# Designing a minibinder for a Rhizobium/Agrobacterium PAS domain protein

A leucine at the start of a short helix lies at the heart of this site on a PAS domain-containing protein from the Rhizobium/Agrobacterium group. Its side chain borders a hydrophobic pocket, while its backbone is open to hydrogen bonding.

Target sequence: MLQFMKPGFGTILPEDGRAHEEWVEALMRQDYVIETWHCDLSTGLFSVGEAAKARHGLSDRLCGLLDIIRGYHPDQHQTVLNILEQATAAASSFCFCASLEDADGDAIPVFCVGTSRIDQAAGRMQGVFAFMPVED

Starting minibinder, 88 residues: NLEELDEEAQKVLGRIDFDLGFFVIKMKIDPEELEELMDKLFDFAEKNNMSIEELKEKAIEKVFEFFKKKGKDVKEVIDYLKKKFKIR

Computed backbone of the complex, before any changes:
Amino acid sequence: MLQFMKPGFGTILPEDGRAHEEWVEALMRQDYVIETWHCDLSTGLFSVGEAAKARHGLSDRLCGLLDIIRGYHPDQHQTVLNILEQATAAASSFCFCASLEDADGDAIPVFCVGTSRIDQAAGRMQGVFAFMPVED
Amino acid sequence: NLEELDEEAQKVLGRIDFDLGFFVIKMKIDPEELEELMDKLFDFAEKNNMSIEELKEKAIEKVFEFFKKKGKDVKEVIDYLKKKFKIR
């Protein structure tokens, strides 16, 4: 399953809890660090964990969409943004893989699985990131 | 720095950052160029003591200049932001 999702690839479906669970389970079979994230669509702000901050190169400044994607390889920006745009338009289940840079400058994968819930008062997205573990 | 900016200012700038991320893809603008604009807006907001309404107006002005300088149709973007900020 993870072999199938290379950097720059992703998929989005109408909201589907079974697909979401299946994707998360596939990531959990790998020895990845799993962190939750969420986004309040009324503000456009993301809340992410410490591994996500370190791997995406995020500061303590507020975390917006451009902050999340700026660390990804430019060739992957269109796929990621197209998926997220569709997720803001209708309740969806989605996943994607992108490339981040490690300390040596080598490309490493990050996986994202998420769901979106859209209503007229407020919408949200939430999900998990999966990262390769850092050796002690 | 989150502690240096008022929470409401952070929400204004976050909304712009989020929404413009989609417009730059549609208009084939390099997202890194828009990120430069956003960094300047953050710095401006941190260094100046302005009301939330002044920040919204300044941000819209800078977004207008950015897209116009790129030769893009600014109407859709500006109308969208004015609606989000409830500006006539």

The structures and binding effects described here all come from prediction, and none from measurement. The binder meets the site mainly through its first two helices. Each mutant is built on and compared with the template, meaning the best design up to that point, which at first is the starting minibinder.

## 1. G14A

G14A is predicted to bind worse and is not kept. Gly14, on the binder's first helix, lightly touches target Thr43, Gly44, Leu45 and Leu62, whereas the alanine mutant has no reliable bound model. Alanine usually suits a helix better than glycine, but this helix may lie too close to the target to fit even a methyl group.

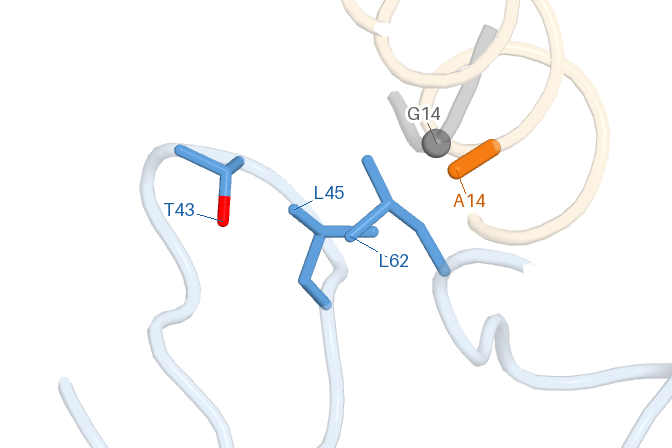
G14A beside target Thr43, Leu45 and Leu62, with the old side chain in gray, the new one in orange and target residues in blue. Here and below, any dashes link polar atoms that lie close in one sampled model; a bond that most other predictions lack is treated as absent in the text.

## 2. E35D

With E35D, predicted binding is weaker, so the template stays. Glu35, on the binder's second helix, packs against target Arg70 and forms a salt bridge with it, close to the like-charged target Asp67. The mutant cannot be placed with confidence. Aspartate keeps the charge but is one methylene shorter, so it may reach the arginine poorly while still being repelled by Asp67.

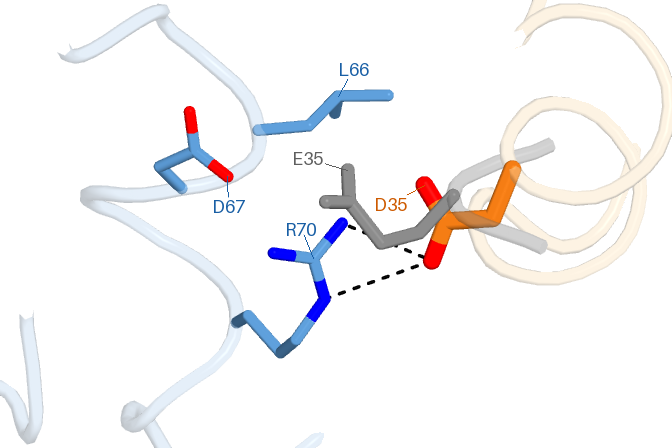
E35D with target Leu66, Asp67 and Arg70.

## 3. F22Y

F22Y is expected to hurt and is dropped. Binder Phe22, on the first helix, rests against target Leu65, Leu84 and Glu85; with tyrosine, the binding arrangement becomes uncertain. The added hydroxyl lengthens the side chain and needs a hydrogen-bond partner, which this leucine-lined surface may not offer.

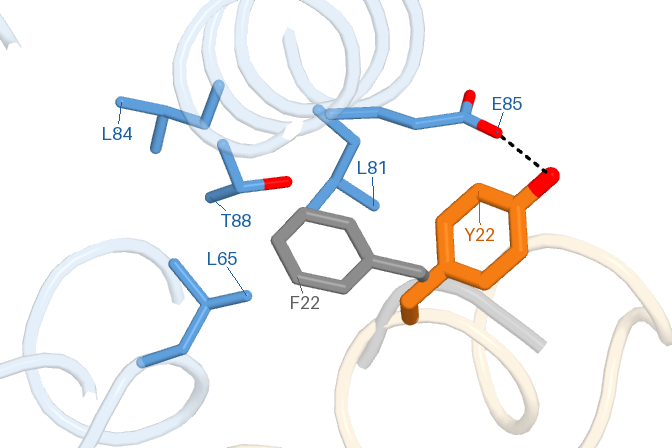
F22Y among target Leu65, Leu81, Leu84, Glu85 and Thr88.

## 4. R15H

The modelled interface deteriorates with R15H, and arginine stays. Binder Arg15 lies against target Ser42 and hydrogen-bonds to the backbone of Leu41 and Ser42, while its own backbone bonds to that of target Thr43. No dependable complex emerges for the mutant. Histidine is shorter and mostly neutral, and probably cannot reproduce those side-chain bonds to the loop.

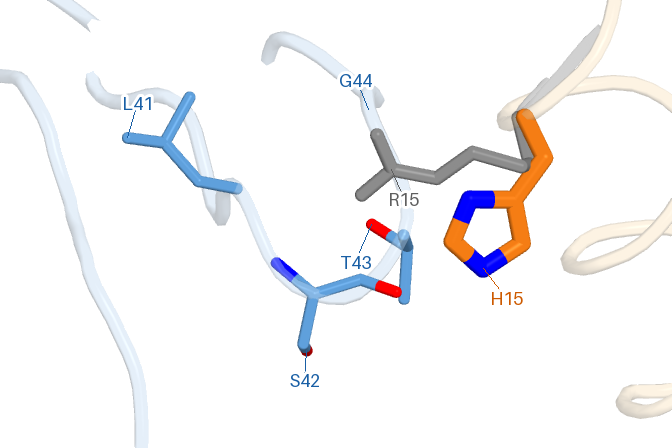
R15H next to target Leu41, Ser42, Thr43 and Gly44.

## 5. L2K+D17V

L2K+D17V is predicted to bind worse, and neither mutation is retained. Leu2, in the binder's opening loop, contacts target Arg61 and Leu62. Binder Asp17, on the first helix, sits against target Gly64 and Leu66 and hydrogen-bonds to the backbone of Leu65 and Leu66. The mutant's placement is uncertain, and either change could be responsible: lysine brings a positive charge toward Arg61, and a valine side chain cannot hydrogen-bond.

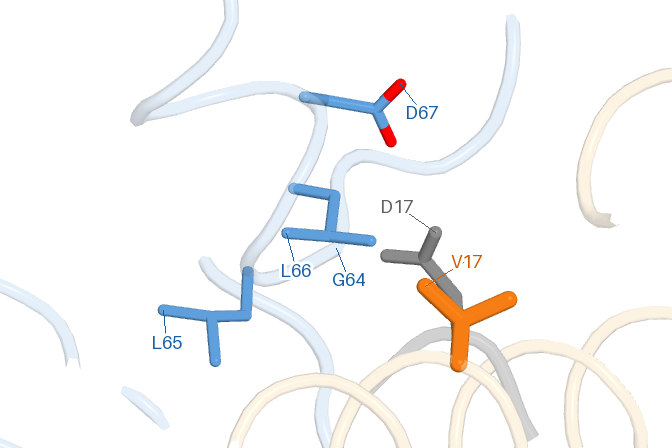
D17V beside target Gly64, Leu65, Leu66 and Asp67.

## 6. F18H

F18H weakens predicted binding and is set aside. Binder Phe18 fills the pocket formed by target Cys39, Leu41, Gly44, Phe46, Leu65, Thr88 and Met125. The histidine mutant yields no trustworthy model of the complex. Its ring is smaller and polar, so it probably fills the space less well and pays a price for leaving water.

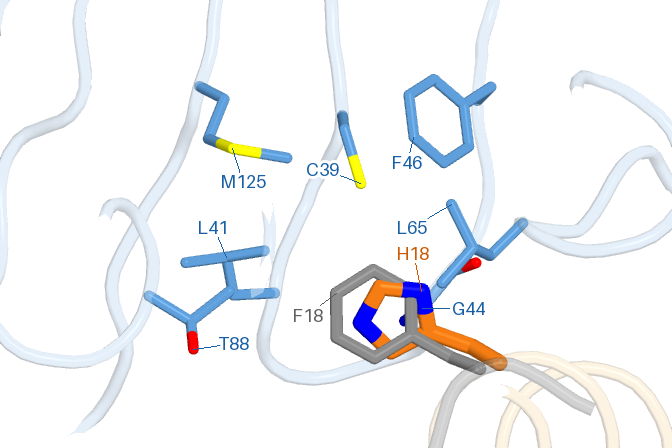
F18H amid target Cys39, Leu41, Gly44, Phe46, Leu65, Thr88 and Met125.

## 7. L2I+D17T+F42W

The combination L2I+D17T+F42W is expected to hurt, leaving the template unchanged. Binder Leu2 and Phe42, the latter on the second helix, both lean on target Leu62, while binder Asp17 bonds to the backbone nearby. The mutant has no convincing bound position. Threonine may be a poor substitute for the carboxylate, or the reshaped side chains may crowd Leu62; these effects cannot be separated.

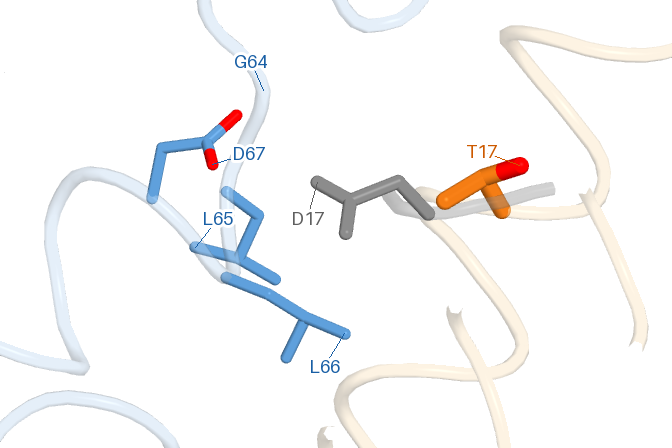
D17T with target Gly64, Leu65, Leu66 and Asp67.

## 8. D17K

Predicted binding is weaker with D17K, which is discarded. Binder Asp17 lies near the negative target Asp67, so reversing its charge might look attractive, yet the mutant cannot be reliably positioned. Lysine cannot accept hydrogen bonds from the backbone NH groups exposed at the start of a helix. A carboxylate's fit to that spot seems to outweigh the nearby repulsion.

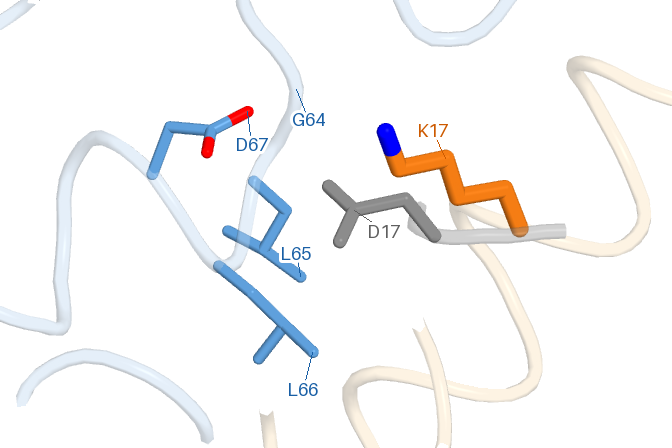
D17K near target Gly64, Leu65, Leu66 and Asp67.

## 9. L13F+F18L+L34F

With L13F+F18L+L34F, the modelled interface deteriorates, and all three are dropped. In the template, binder Leu13 grazes target Leu62, binder Phe18 occupies the pocket, and binder Leu34 rests on target Leu66. How the mutant would bind is unclear. Leucine may underfill the pocket, but either new phenylalanine could also be at fault.

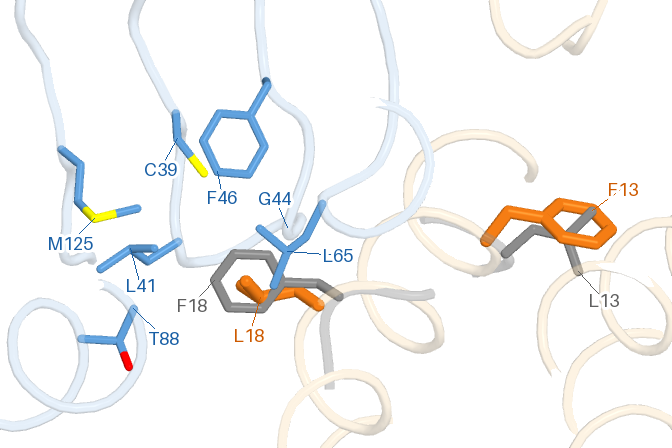
F18L and L13F, with target Cys39, Leu41, Gly44, Phe46, Leu65, Thr88 and Met125.

## 10. L13K

L13K leaves predicted binding about the same and is not adopted. Binder Lys13 forms a salt bridge with target Asp67, in place of the leucine's faint contact with target Leu62. Elsewhere, binder Leu2 loses target Arg61, binder Lys11 loses target Thr43, and binder Asp17 loses its bond to the backbone of target Leu65. These losses may offset the new charge pair.

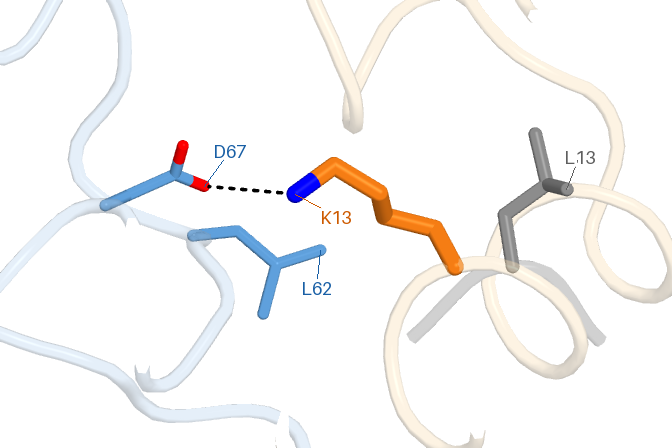
L13K with target Leu62 and Asp67.

## 11. I25F+K26H+F42E

I25F+K26H+F42E is predicted to bind worse, so the template stands. Binder Ile25 contacts target Gln78 and Leu81, binder Lys26 just reaches target Glu85, and binder Phe42 covers target Leu62. The mutant gives no credible bound structure. Extra bulk at 25, lost positive charge at 26 and a carboxylate facing a leucine at 42 are all possible causes.

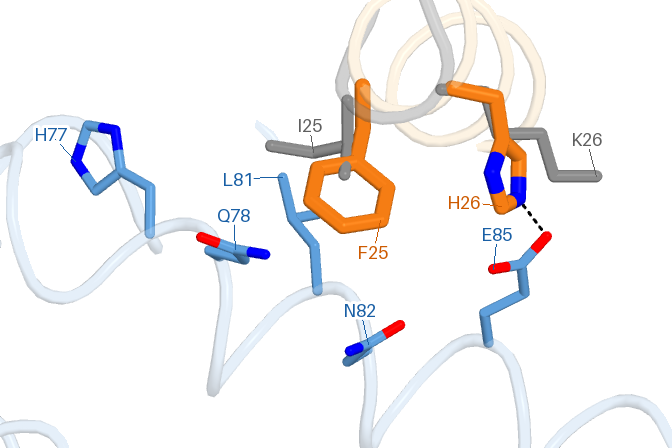
I25F and K26H alongside target His77, Gln78, Leu81, Asn82 and Glu85.

## 12. L34Y+F42I

The modelled interface is essentially unchanged by L34Y+F42I, and the pair is not carried forward. Binder Tyr34 rests on target Leu66, as the leucine does. Binder Ile42 gives up the phenylalanine's contact with target Leu62 and finds no lasting replacement. Both positions seem to have some latitude, although a gain at one could mask a loss at the other.

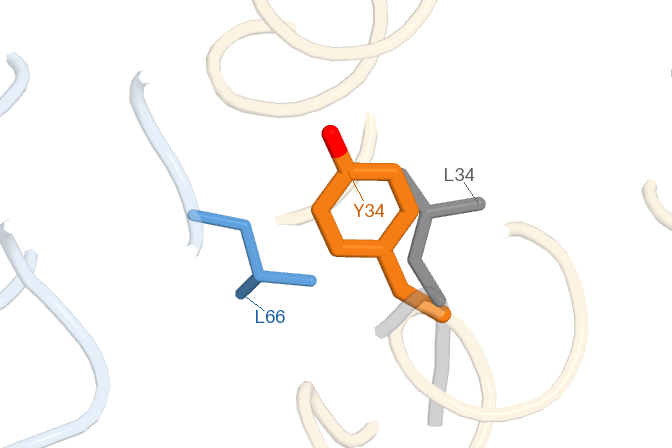
L34Y beside target Leu66.

## 13. G21V+I60L

G21V+I60L is predicted to bind better and becomes the template. Gly21, on the binder's first helix, only brushes target Leu65, Leu66 and Leu81, whereas Val21 packs against them. Binder position 60, on the third helix, makes no persistent target contact with either side chain. Filling a hydrophobic gap is a plausible explanation, but neither mutation is tested alone. The gain comes although binder Asp17 loses target Gly64 and its bond to the Leu65 backbone, and binder Glu35 no longer packs against target Arg70.

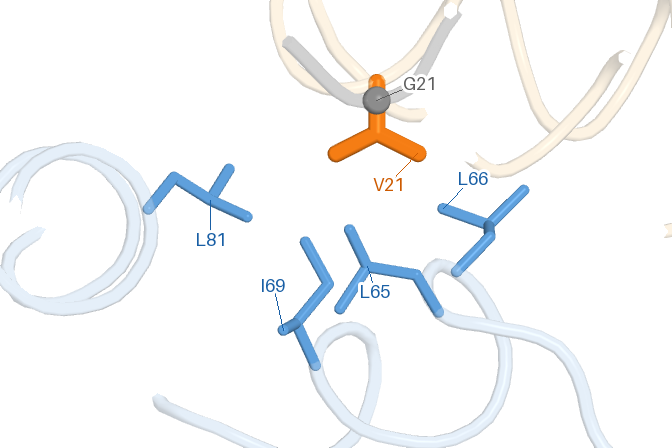
G21V among target Leu65, Leu66, Ile69 and Leu81.

## 14. F22W

F22W is expected to hurt badly and is rejected. In the new template, binder Phe22 touches target Leu65, Leu81, Leu84 and Glu85. With tryptophan, no binding arrangement can be trusted. Taken with F22Y, this suggests that the space has little room for anything larger than phenylalanine, or for a polar group on the ring.

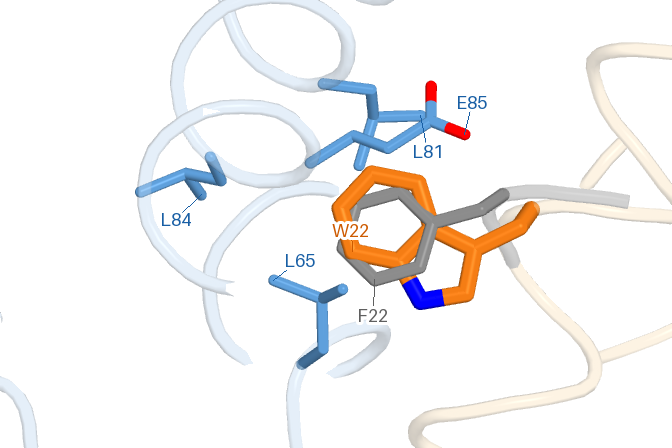
F22W with target Leu65, Leu81, Leu84 and Glu85.

## 15. I25N

Predicted binding is much stronger with I25N, and this mutant takes over as the template. Binder Asn25 gives up the isoleucine's contact with target Gln78, stays against Leu81 and adds a hydrogen bond to Asn82. A small amide seems to suit this polar rim of the leucine patch. The helix may also seat better: binder Asp17 regains target Gly64 and its bond to the Leu65 backbone, and binder Phe22 reaches target Thr88. Binder Leu34, however, loses contact with target Leu66.

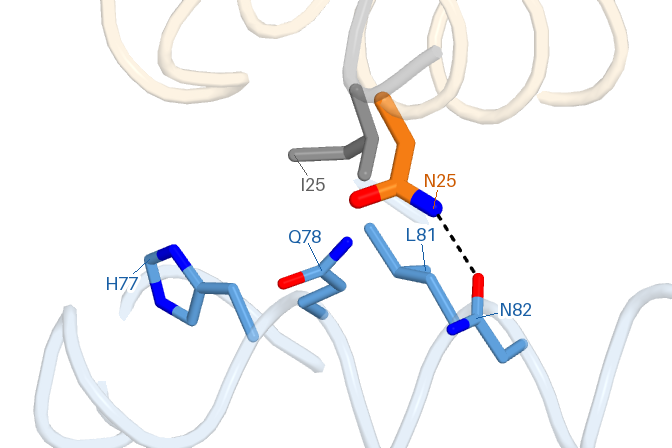
I25N near target His77, Gln78, Leu81 and Asn82.

## 16. D17E

D17E makes little difference to predicted binding, so aspartate remains. Binder Glu17 still touches target Leu66 and lies near Asp67, but lacks the backbone hydrogen bonds and the Gly64 contact. Binder Asp39 also loses its salt bridge to target Arg61, and binder Phe42 leaves target Arg61 and Leu62. The contacts do not explain why these losses cost so little. Set against D17K, the result hints that negative charge matters more here than the exact bonds.

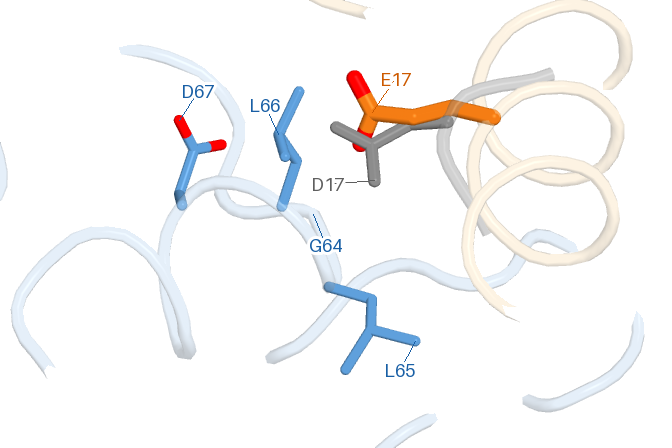
D17E next to target Gly64, Leu65, Leu66 and Asp67.

## 17. F22M+P31I+F42L

The modelled interface improves with F22M+P31I+F42L, and all three are kept. Binder Met22 holds target Leu84 and Glu85 but loses the ring's contacts with Leu65, Leu81 and Thr88. On the binder's second helix, Pro31 touches only target Ile69, whereas Ile31 also reaches Leu66, Arg70 and His77. Binder Leu42 preserves the contacts with target Arg61 and Leu62.

Elsewhere, binder Met38 meets target Leu66 and binder Glu46 forms a salt bridge with target Arg61, while binder Glu32 leaves target His77. Broader packing along the second helix may explain the gain, but no single mutation can be credited.

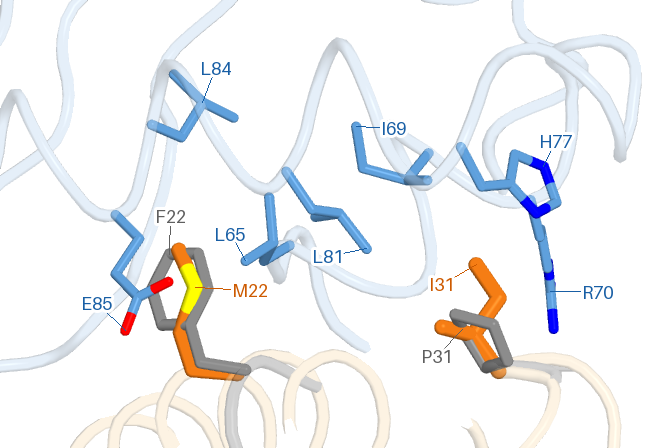
F22M and P31I with target Leu65, Ile69, Arg70, His77, Leu81, Leu84 and Glu85.

## The final design

The best design overall carries G21V+F22M+I25N+P31I+F42L+I60L. It is predicted to bind far better than the starting minibinder, and its interface is modelled with confidence.

Final sequence: NLEELDEEAQKVLGRIDFDLVMFVNKMKIDIEELEELMDKLLDFAEKNNMSIEELKEKALEKVFEFFKKKGKDVKEVIDYLKKKFKIR

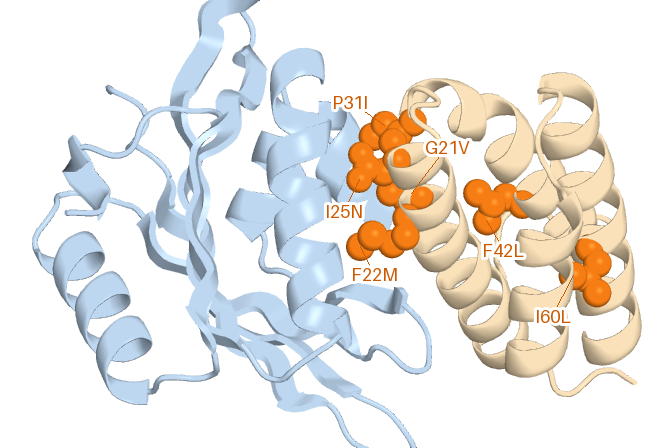
The whole final complex, with the target in pale blue, the binder in pale orange and side chains that differ from the start as orange spheres.

## What this target wants from a binder

The predictions favor a first helix with phenylalanine at 18, in the pocket around target Phe46 and Met125, supported by glycine at 14, arginine at 15 and an acidic residue at 17. Further along, they favor a small amide at 25 facing target Asn82. The best model also has valine at 21 against target Leu65, Leu66 and Leu81, and methionine at 22 against Leu84, though both arrive with other mutations.

On the second helix, the best model covers target Leu66, Ile69 and Leu62 with hydrophobic binder residues Ile31, Met38 and Leu42. Binder Glu35 lies against target Arg70, and binder Asp43 and Glu46 pair with target Arg61.

The predictions argue against added bulk at binder position 14, histidine at 15 or 18, lysine at 17, tyrosine or tryptophan at 22, and a shorter acid at 35.